# A nanobody against a Flavobacteriales LytTR family protein

The target is a LytTR family DNA-binding domain-containing protein from Flavobacteriales.

Target sequence: MARIYAVTLIPAKDDNIIMRGENKLDILKIRKDDLICVSNSQNYVEIFFIDGSELKTKLIRSTLKKIQNDFDFLVQVHRSHLINPSHFKAWKNQDTISLTQIELPVSKNYREYLLTL

Starting nanobody, numbered sequentially along the chain: QVQLVESGGGLVQAGGSLRLSCAASGRTSIVNAMGWFRQAQGKEREFVATIRLSGGSTYYTNSVKGRFTISRDDATNTVYLQMNSLKPEDTAIYYCAASLVRAGVILVSELLYDYWGQGTQVTVSS

Predicted starting complex, target first:
């Protein structure tokens, strides 16, 4: 009974995440698959995500290190950029990748790891 | 909160040059980048060039690289697009756009731009 229910009851889409920063209003609740990338800007991270058919951003006070520790599915491609690999589309050239609606530089130190994926 | 006014468009022969200007006014302190897009008749609007207002880094679409130069005047909140070696394929309405994005992503998607000008026509005759 329980083993059959556990297998058949695994939700297909319940991968919501909550991204929190240092300020009380730094809260973003989205589906994991709607997250495109997280980029550092001084004392903030800028989160790029899909909301319906739109591309949106939110600034929260945090670091890339804390974000990656909290969300280990994110892959670092640059000292300032983490990506959700599910949004990766293509290499534009040896130093640039495209994601959903976004292009990012890839620094040399991360390039070899990304090419093995 | 931000107004963008383009100028400098017109008719020019192939091989010629034009300089487009985009003056920003209003709450310009929130603008972190400015760019140029273009739309040829019957086509989707496409990215041309962008410049980060802090640091001055630039990025160009491949078809204009080496012919177009984006630049800014720090004192006047004005961004320029110098267009050299113009081709008939460059014929389009050119739009100036401003982005509030702070992070150093490459701002090639029009969806990352928050404010837009009315556009200026550039026509390159053969």
């Amino acid at each position: 009974m329980a083993r059959i229910y556990a297998v058949t009851l695994i939700p297909a889409k319940d991968d919501n995440i909550i991204m929190r920063g240092e300020n009380k209003l730094d809260i973003l609740k989205i589906r994991k698959d709607d997250l495109i990338c997280v980029s550092n800007s001084q004392n903030y991270v800028e989160i790029f995500f899909i909301d319906g058919s739109e591309l949106k951003t939110k600034l929260i006070r945090s670091t890339l290190k804390k974000i990656q520790n909290d969300f280990d599915f994110l892959v670092q491609v640059h000292r300032s950029h983490l990506i959700n690999p599910s949004h990766f589309k293509a290499w534009k050239n040896q130093d640039t990748i495209s994601l959903t609606q976004i292009e990012l530089p890839v620094s040399k130190n991360y390039r070899e790891y990304l090419l093995t994926l | 909160q931000v107004q963008l006014v383009e100028s400098g468009g017109g008719l020019v022969q192939a091989g010629g040059s034009l300089r487009l200007s985009c003056a920003a006014s209003g709450r310009t302190s929130i603008v972190n980048a400015m760019g140029w897009f273009r739309q040829a008749q019957g086509k989707e609007r496409e990215f041309v060039a962008t410049i980060r207002l802090s640091g001055g880094s630039t990025y160009y679409t491949n078809s204009v690289k080496g012919r177009f130069t984006i630049s800014r005047d720090d004192a006047t909140n004005t961004v320029y697009l110098q267009m050299n070696s113009l081709k008939p394929e460059d014929t389009a309405i050119y739009y100036c756009a401003a982005s509030l994005v702070r992070a150093g992503v490459i701002l090639v998607s029009e969806l990352l731009y928050d404010y837009w000008g009315q556009g200026t026509q550039v026509t390159v005759s053969s």

All structures and outcomes here are computed predictions, and none has been checked by experiment.

## CDR3 and the surface around target F48 and L55

The first mutant carries V101S in CDR3, replacing a valine that rests against target F48. If this swap is engineered into the starting design, which is the initial reference, the target is predicted to find it a looser partner. No reliable bound arrangement emerges, so contacts cannot explain the result.

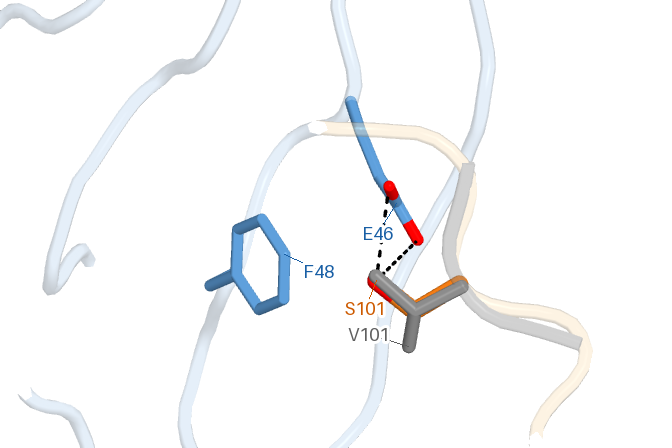
V101S beside target E46 and F48, with the old side chain in gray, the new one in orange and target residues in blue. Dashes in these pictures mark polar contacts in a single prediction; the discussion ignores those that don't recur across predictions.

L112I alters a CDR3 leucine that lies against target F48 and L55. After this swap, the predicted affinity is lower than that of the reference. The mutant cannot be placed on the target with confidence. Isoleucine is similarly hydrophobic but branches closer to the backbone, so shape may matter here.

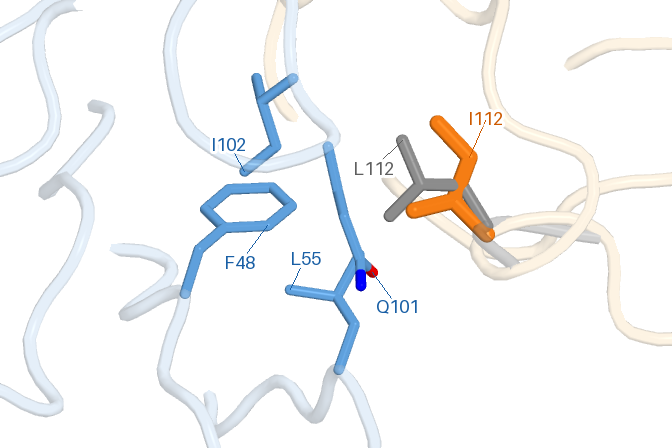
L112I with target F48, L55, Q101 and I102.

D114N removes the negative charge from a CDR3 residue that has no persistent contact with the target. Relative to the reference, this mutant is expected to bind better, and it becomes the new reference. The asparagine makes no lasting contact either, so the interface offers no direct explanation.

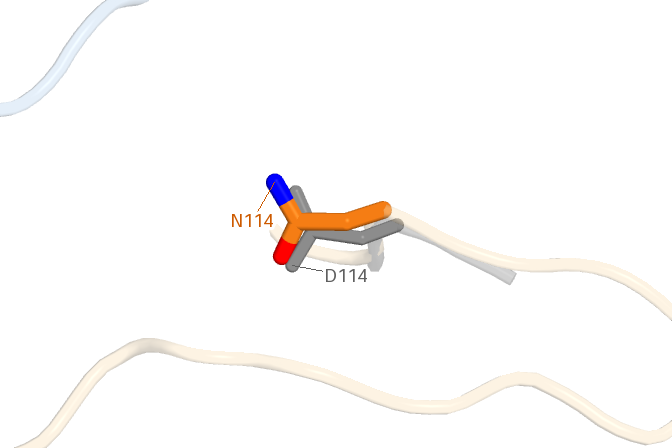
D114N, with no target residue near enough to be drawn.

L111Q replaces a CDR3 leucine that touches target L55 and Q101. What this swap does to modelled binding is strengthen it, and it is carried forward. The glutamine still lies against target L55, and now hydrogen bonds to that residue's backbone and to target Q101. Its amide probably satisfies polar groups that leucine could only cover.

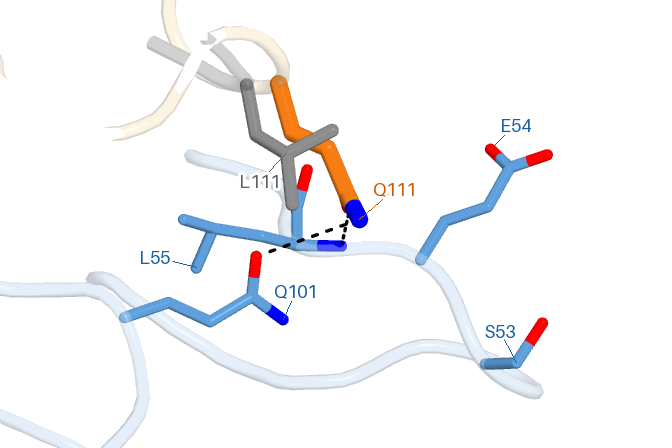
L111Q among target S53, E54, L55 and Q101.

## The target strands bearing E103 and E46

The next mutant combines Y59N in CDR2 with V108I in CDR3. The tyrosine hydrogen bonds to target E103, and the valine leans on the same residue. With both swaps built in, the target is predicted to find the nanobody a tighter partner, and both join the reference. Binder N59 has no stable contact, while I108 extends across target Q101, I102 and E103. The wider packing may outweigh the lost hydrogen bond, although neither swap is tested alone.

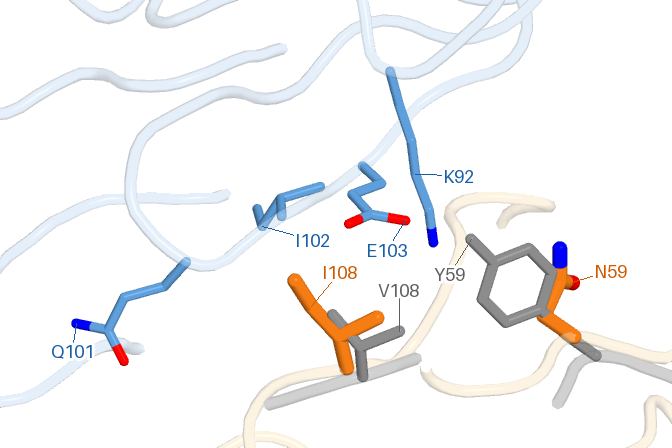
V108I and Y59N with target K92, Q101, I102 and E103.

I106H changes a CDR3 residue that pairs backbone to backbone with target E103 and lies along target E103, L104 and P105. After the swap, the computed affinity is lower. Histidine keeps the backbone bond and touches target T96, E103 and P105, but not L104. Binder A103 also parts from target S39. A flat, polar ring probably follows this strand less closely than isoleucine does.

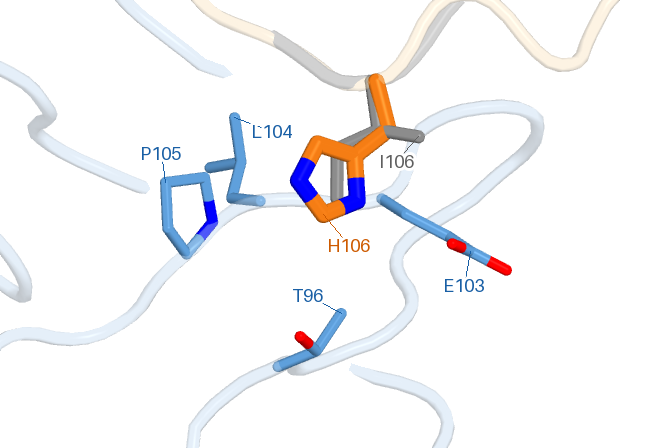
I106H against target T96, E103, L104 and P105.

V101H replaces the valine that, in the current reference, contacts target E46 and F48. Relative to that reference, the mutant is predicted to bind far worse. Histidine hydrogen bonds to target E46 and reaches T57, but leaves F48. Binder R102 loses its backbone bond to target E46 and its contact with L59, and binder A103 separates from target S39. The bulky ring seems to gain its own bond by displacing its neighbors.

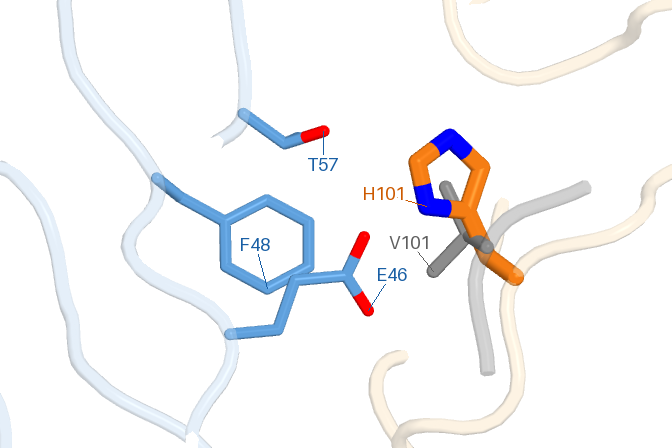
V101H near target E46, F48 and T57.

I106K puts a long, charged side chain where isoleucine covers target E103, L104 and P105. Its predicted effect on binding is to weaken it greatly. Lysine retains the backbone bond but packs only against target E103, with no salt bridge evident, and binder S109 loses its hold on target Q101. A positive charge apparently cannot replace nonpolar contact with the target's leucine and proline.

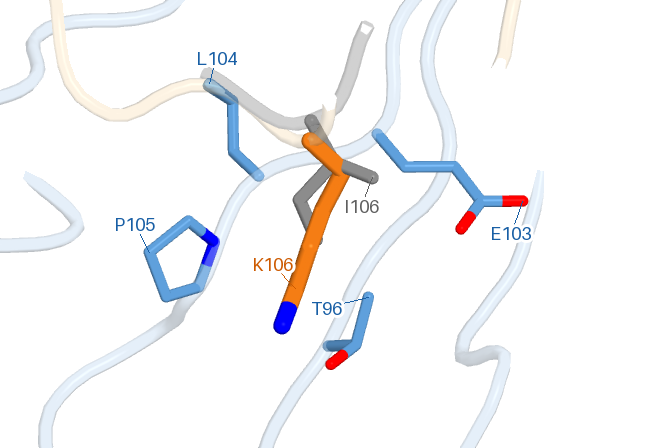
I106K alongside target T96, E103, L104 and P105.

I106T gives the same strand-covering position a smaller, polar residue that branches as isoleucine does. If this swap is introduced, the target is expected to find the nanobody a much looser partner. The backbone bond and packing with target E103 survive, but contact with L104 and P105 disappears, as does that between binder A103 and target S39. Branching without isoleucine's reach appears insufficient.

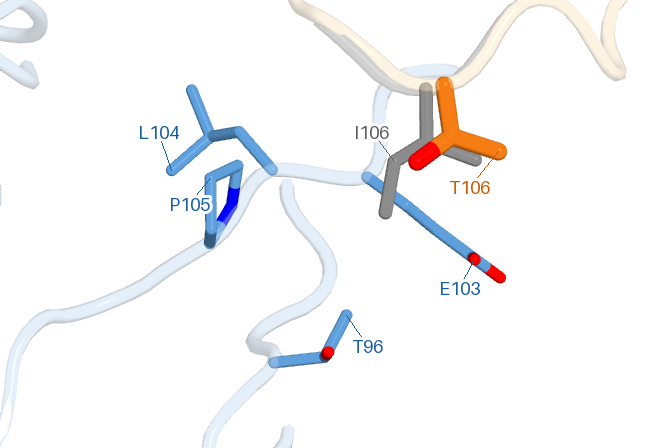
I106T with target T96, E103, L104 and P105.

## Side-chain packing along CDR3

A103G and I108L come together in one mutant. The alanine nestles against target S39, E46 and F48 and bonds to E46 through its backbone, while the isoleucine spans target Q101 to E103. After these swaps, the modelled affinity is lower. Glycine keeps only the backbone bond, leucine touches only target E103, and binder S109 disengages from target Q101. Packing thins at both sites, so either swap could be responsible.

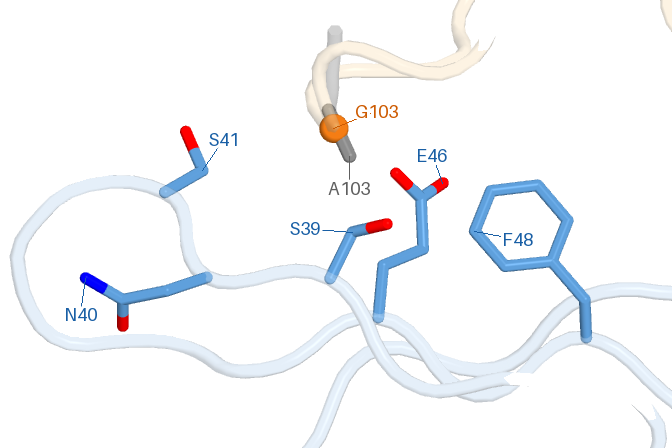
A103G among target S39, N40, S41, E46 and F48.

I106F enlarges the residue lying on target E103, L104 and P105, while the accompanying L112V shortens the one on target F48 and L55. Relative to the reference, the pair is predicted to bind far worse. Phenylalanine keeps the backbone bond but trades target L104 and P105 for T96, and valine no longer reaches target F48. Binder A103 and V105 lose target S39 and I102, respectively. New hydrogen bonds, from binder N59 to target K92 and E103 and from the binder Y60 backbone to target K92, apparently do not compensate. The loss cannot be assigned to one swap.

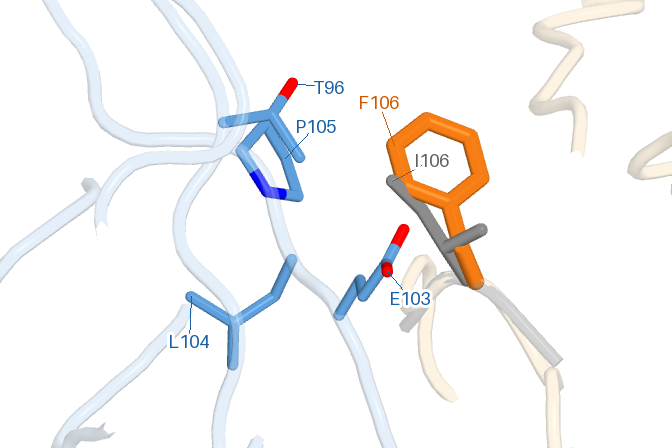
I106F beside target T96, E103, L104 and P105.

I106L preserves the size and hydrophobicity of the side chain on target E103, L104 and P105, moving only its branch point. What this does to computed binding is weaken it sharply. Leucine holds only target E103, backbone bond included, and binder S109 lets go of target Q101. The site therefore seems to select for shape as well as nonpolar character.

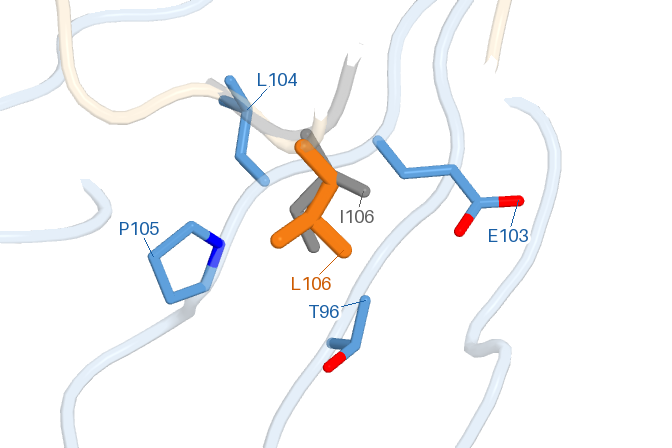
I106L against target T96, E103, L104 and P105.

I106V and I108M replace the isoleucines that together cover target Q101 through P105. With both engineered in, the target is predicted to find the nanobody a far looser partner. Valine keeps its backbone bond and packing with target E103 but misses L104 and P105, and methionine only grazes target E103. Binder A103 loses target S39, and binder S109 loses target Q101. Valine may be too short and methionine too flexible, but their effects are not separated.

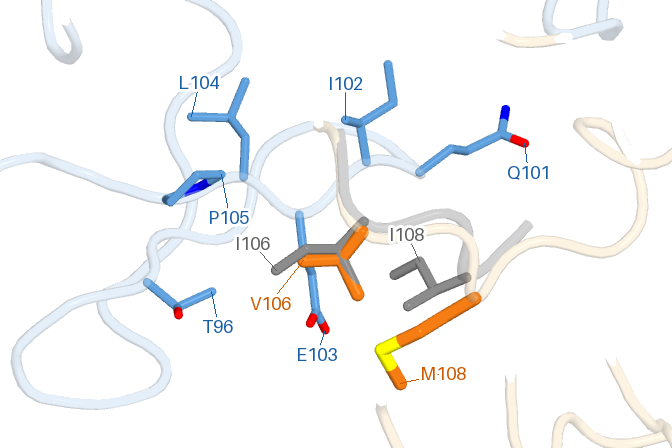
I106V and I108M with target T96, Q101, I102, E103, L104 and P105.

## The surroundings of target E46 and P105

V101S is now made in a reference carrying Y59N, V108I, L111Q and D114N, where the valine touches target E46 and F48. After the swap, the predicted affinity is higher, and this mutant becomes the reference. Serine hydrogen bonds to target E46, and binder R102 gains hydrogen bonds to target S41 and Q42, although binder A103 slips off target F48. A small hydroxyl plausibly engages the carboxylate without the crowding that histidine seems to cause. The same swap fares worse in the starting design, so its benefit appears to depend on the intervening changes, though which of them is unclear.

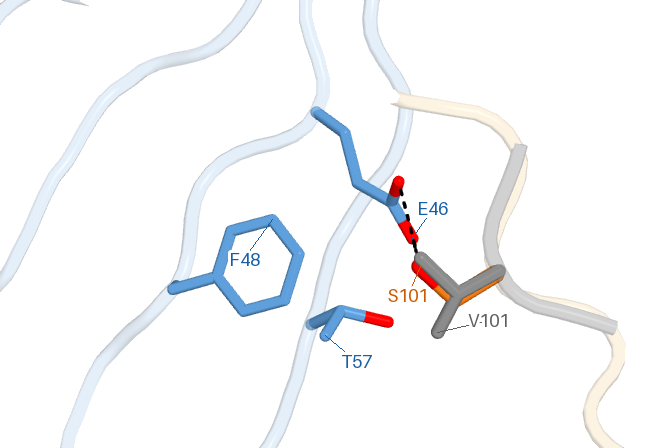
V101S near target E46, F48 and T57.

A103N enlarges the alanine that sits against target S39 and E46 and bonds to E46 through its backbone. Relative to the updated reference, this mutant is expected to bind far worse. Asparagine touches target S39 and hydrogen bonds to E46. However, binder S101 and the R102 backbone lose their bonds to target E46, and binder R102 loses its bond to target S41. The larger amide probably disrupts a network that alanine leaves room for.

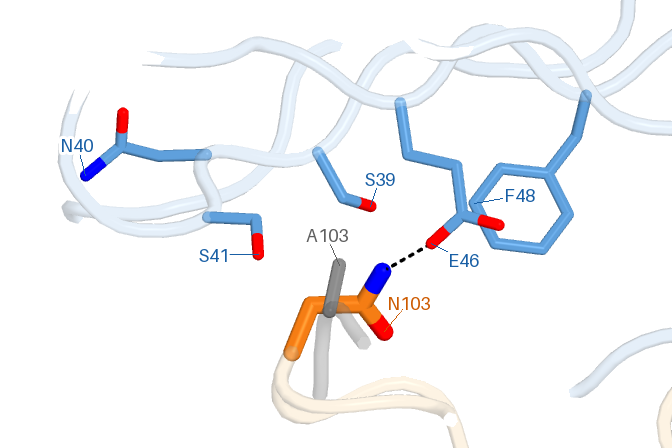
A103N among target S39, N40, S41, E46 and F48.

I106L is tried in the serine-bearing reference, where isoleucine still lies across target E103, L104 and P105. Its modelled effect is again to weaken binding greatly. This time no dependable complex is obtained, so there are no contacts to interpret, but the outcome agrees with the other swaps at this position.

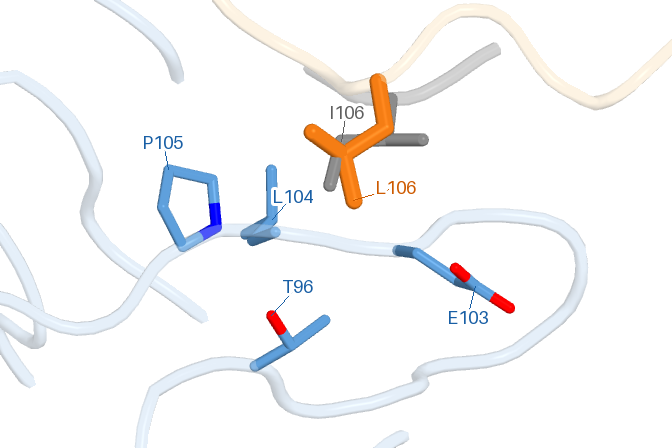
I106L with target T96, E103, L104 and P105.

## The interface as a whole

The best design carries Y59N, V101S, V108I, L111Q and D114N, and is predicted to bind far better than the starting nanobody.

Final sequence: QVQLVESGGGLVQAGGSLRLSCAASGRTSIVNAMGWFRQAQGKEREFVATIRLSGGSTNYTNSVKGRFTISRDDATNTVYLQMNSLKPEDTAIYYCAASLSRAGVILISEQLYNYWGQGTQVTVSS

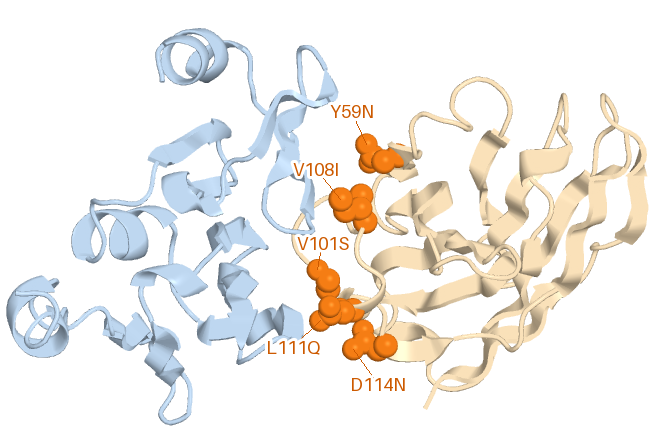
The final complex, with the target in pale blue, the binder in pale orange and side chains that differ from the start as orange spheres.

The predictions favor an interface carried by CDR3, with closely fitted nonpolar side chains. Binder I106 pairs with the backbone of target E103 and covers L104 and P105, while binder I108 spans target Q101 to E103. Binder V105 rests on target F48, I102 and L104, and binder L112 on target F48 and L55.

Around this core, the models favor polar groups that add hydrogen bonds without disturbing their neighbors. Binder S101 and the backbones of R102 and A103 converge on target E46, with serine preferred only once the other retained swaps are present. Binder R102 also bonds to target S41 and Q42, binder S109 to target Q101, and binder Q111 to the backbone of target L55. Asparagine is favored over aspartate at binder position 114, for reasons the contacts do not reveal.

The predictions argue against bulky residues at binder positions 101 and 103, against swaps that thin the packing at 103, 108 or 112, and above all against replacing I106, even with leucine.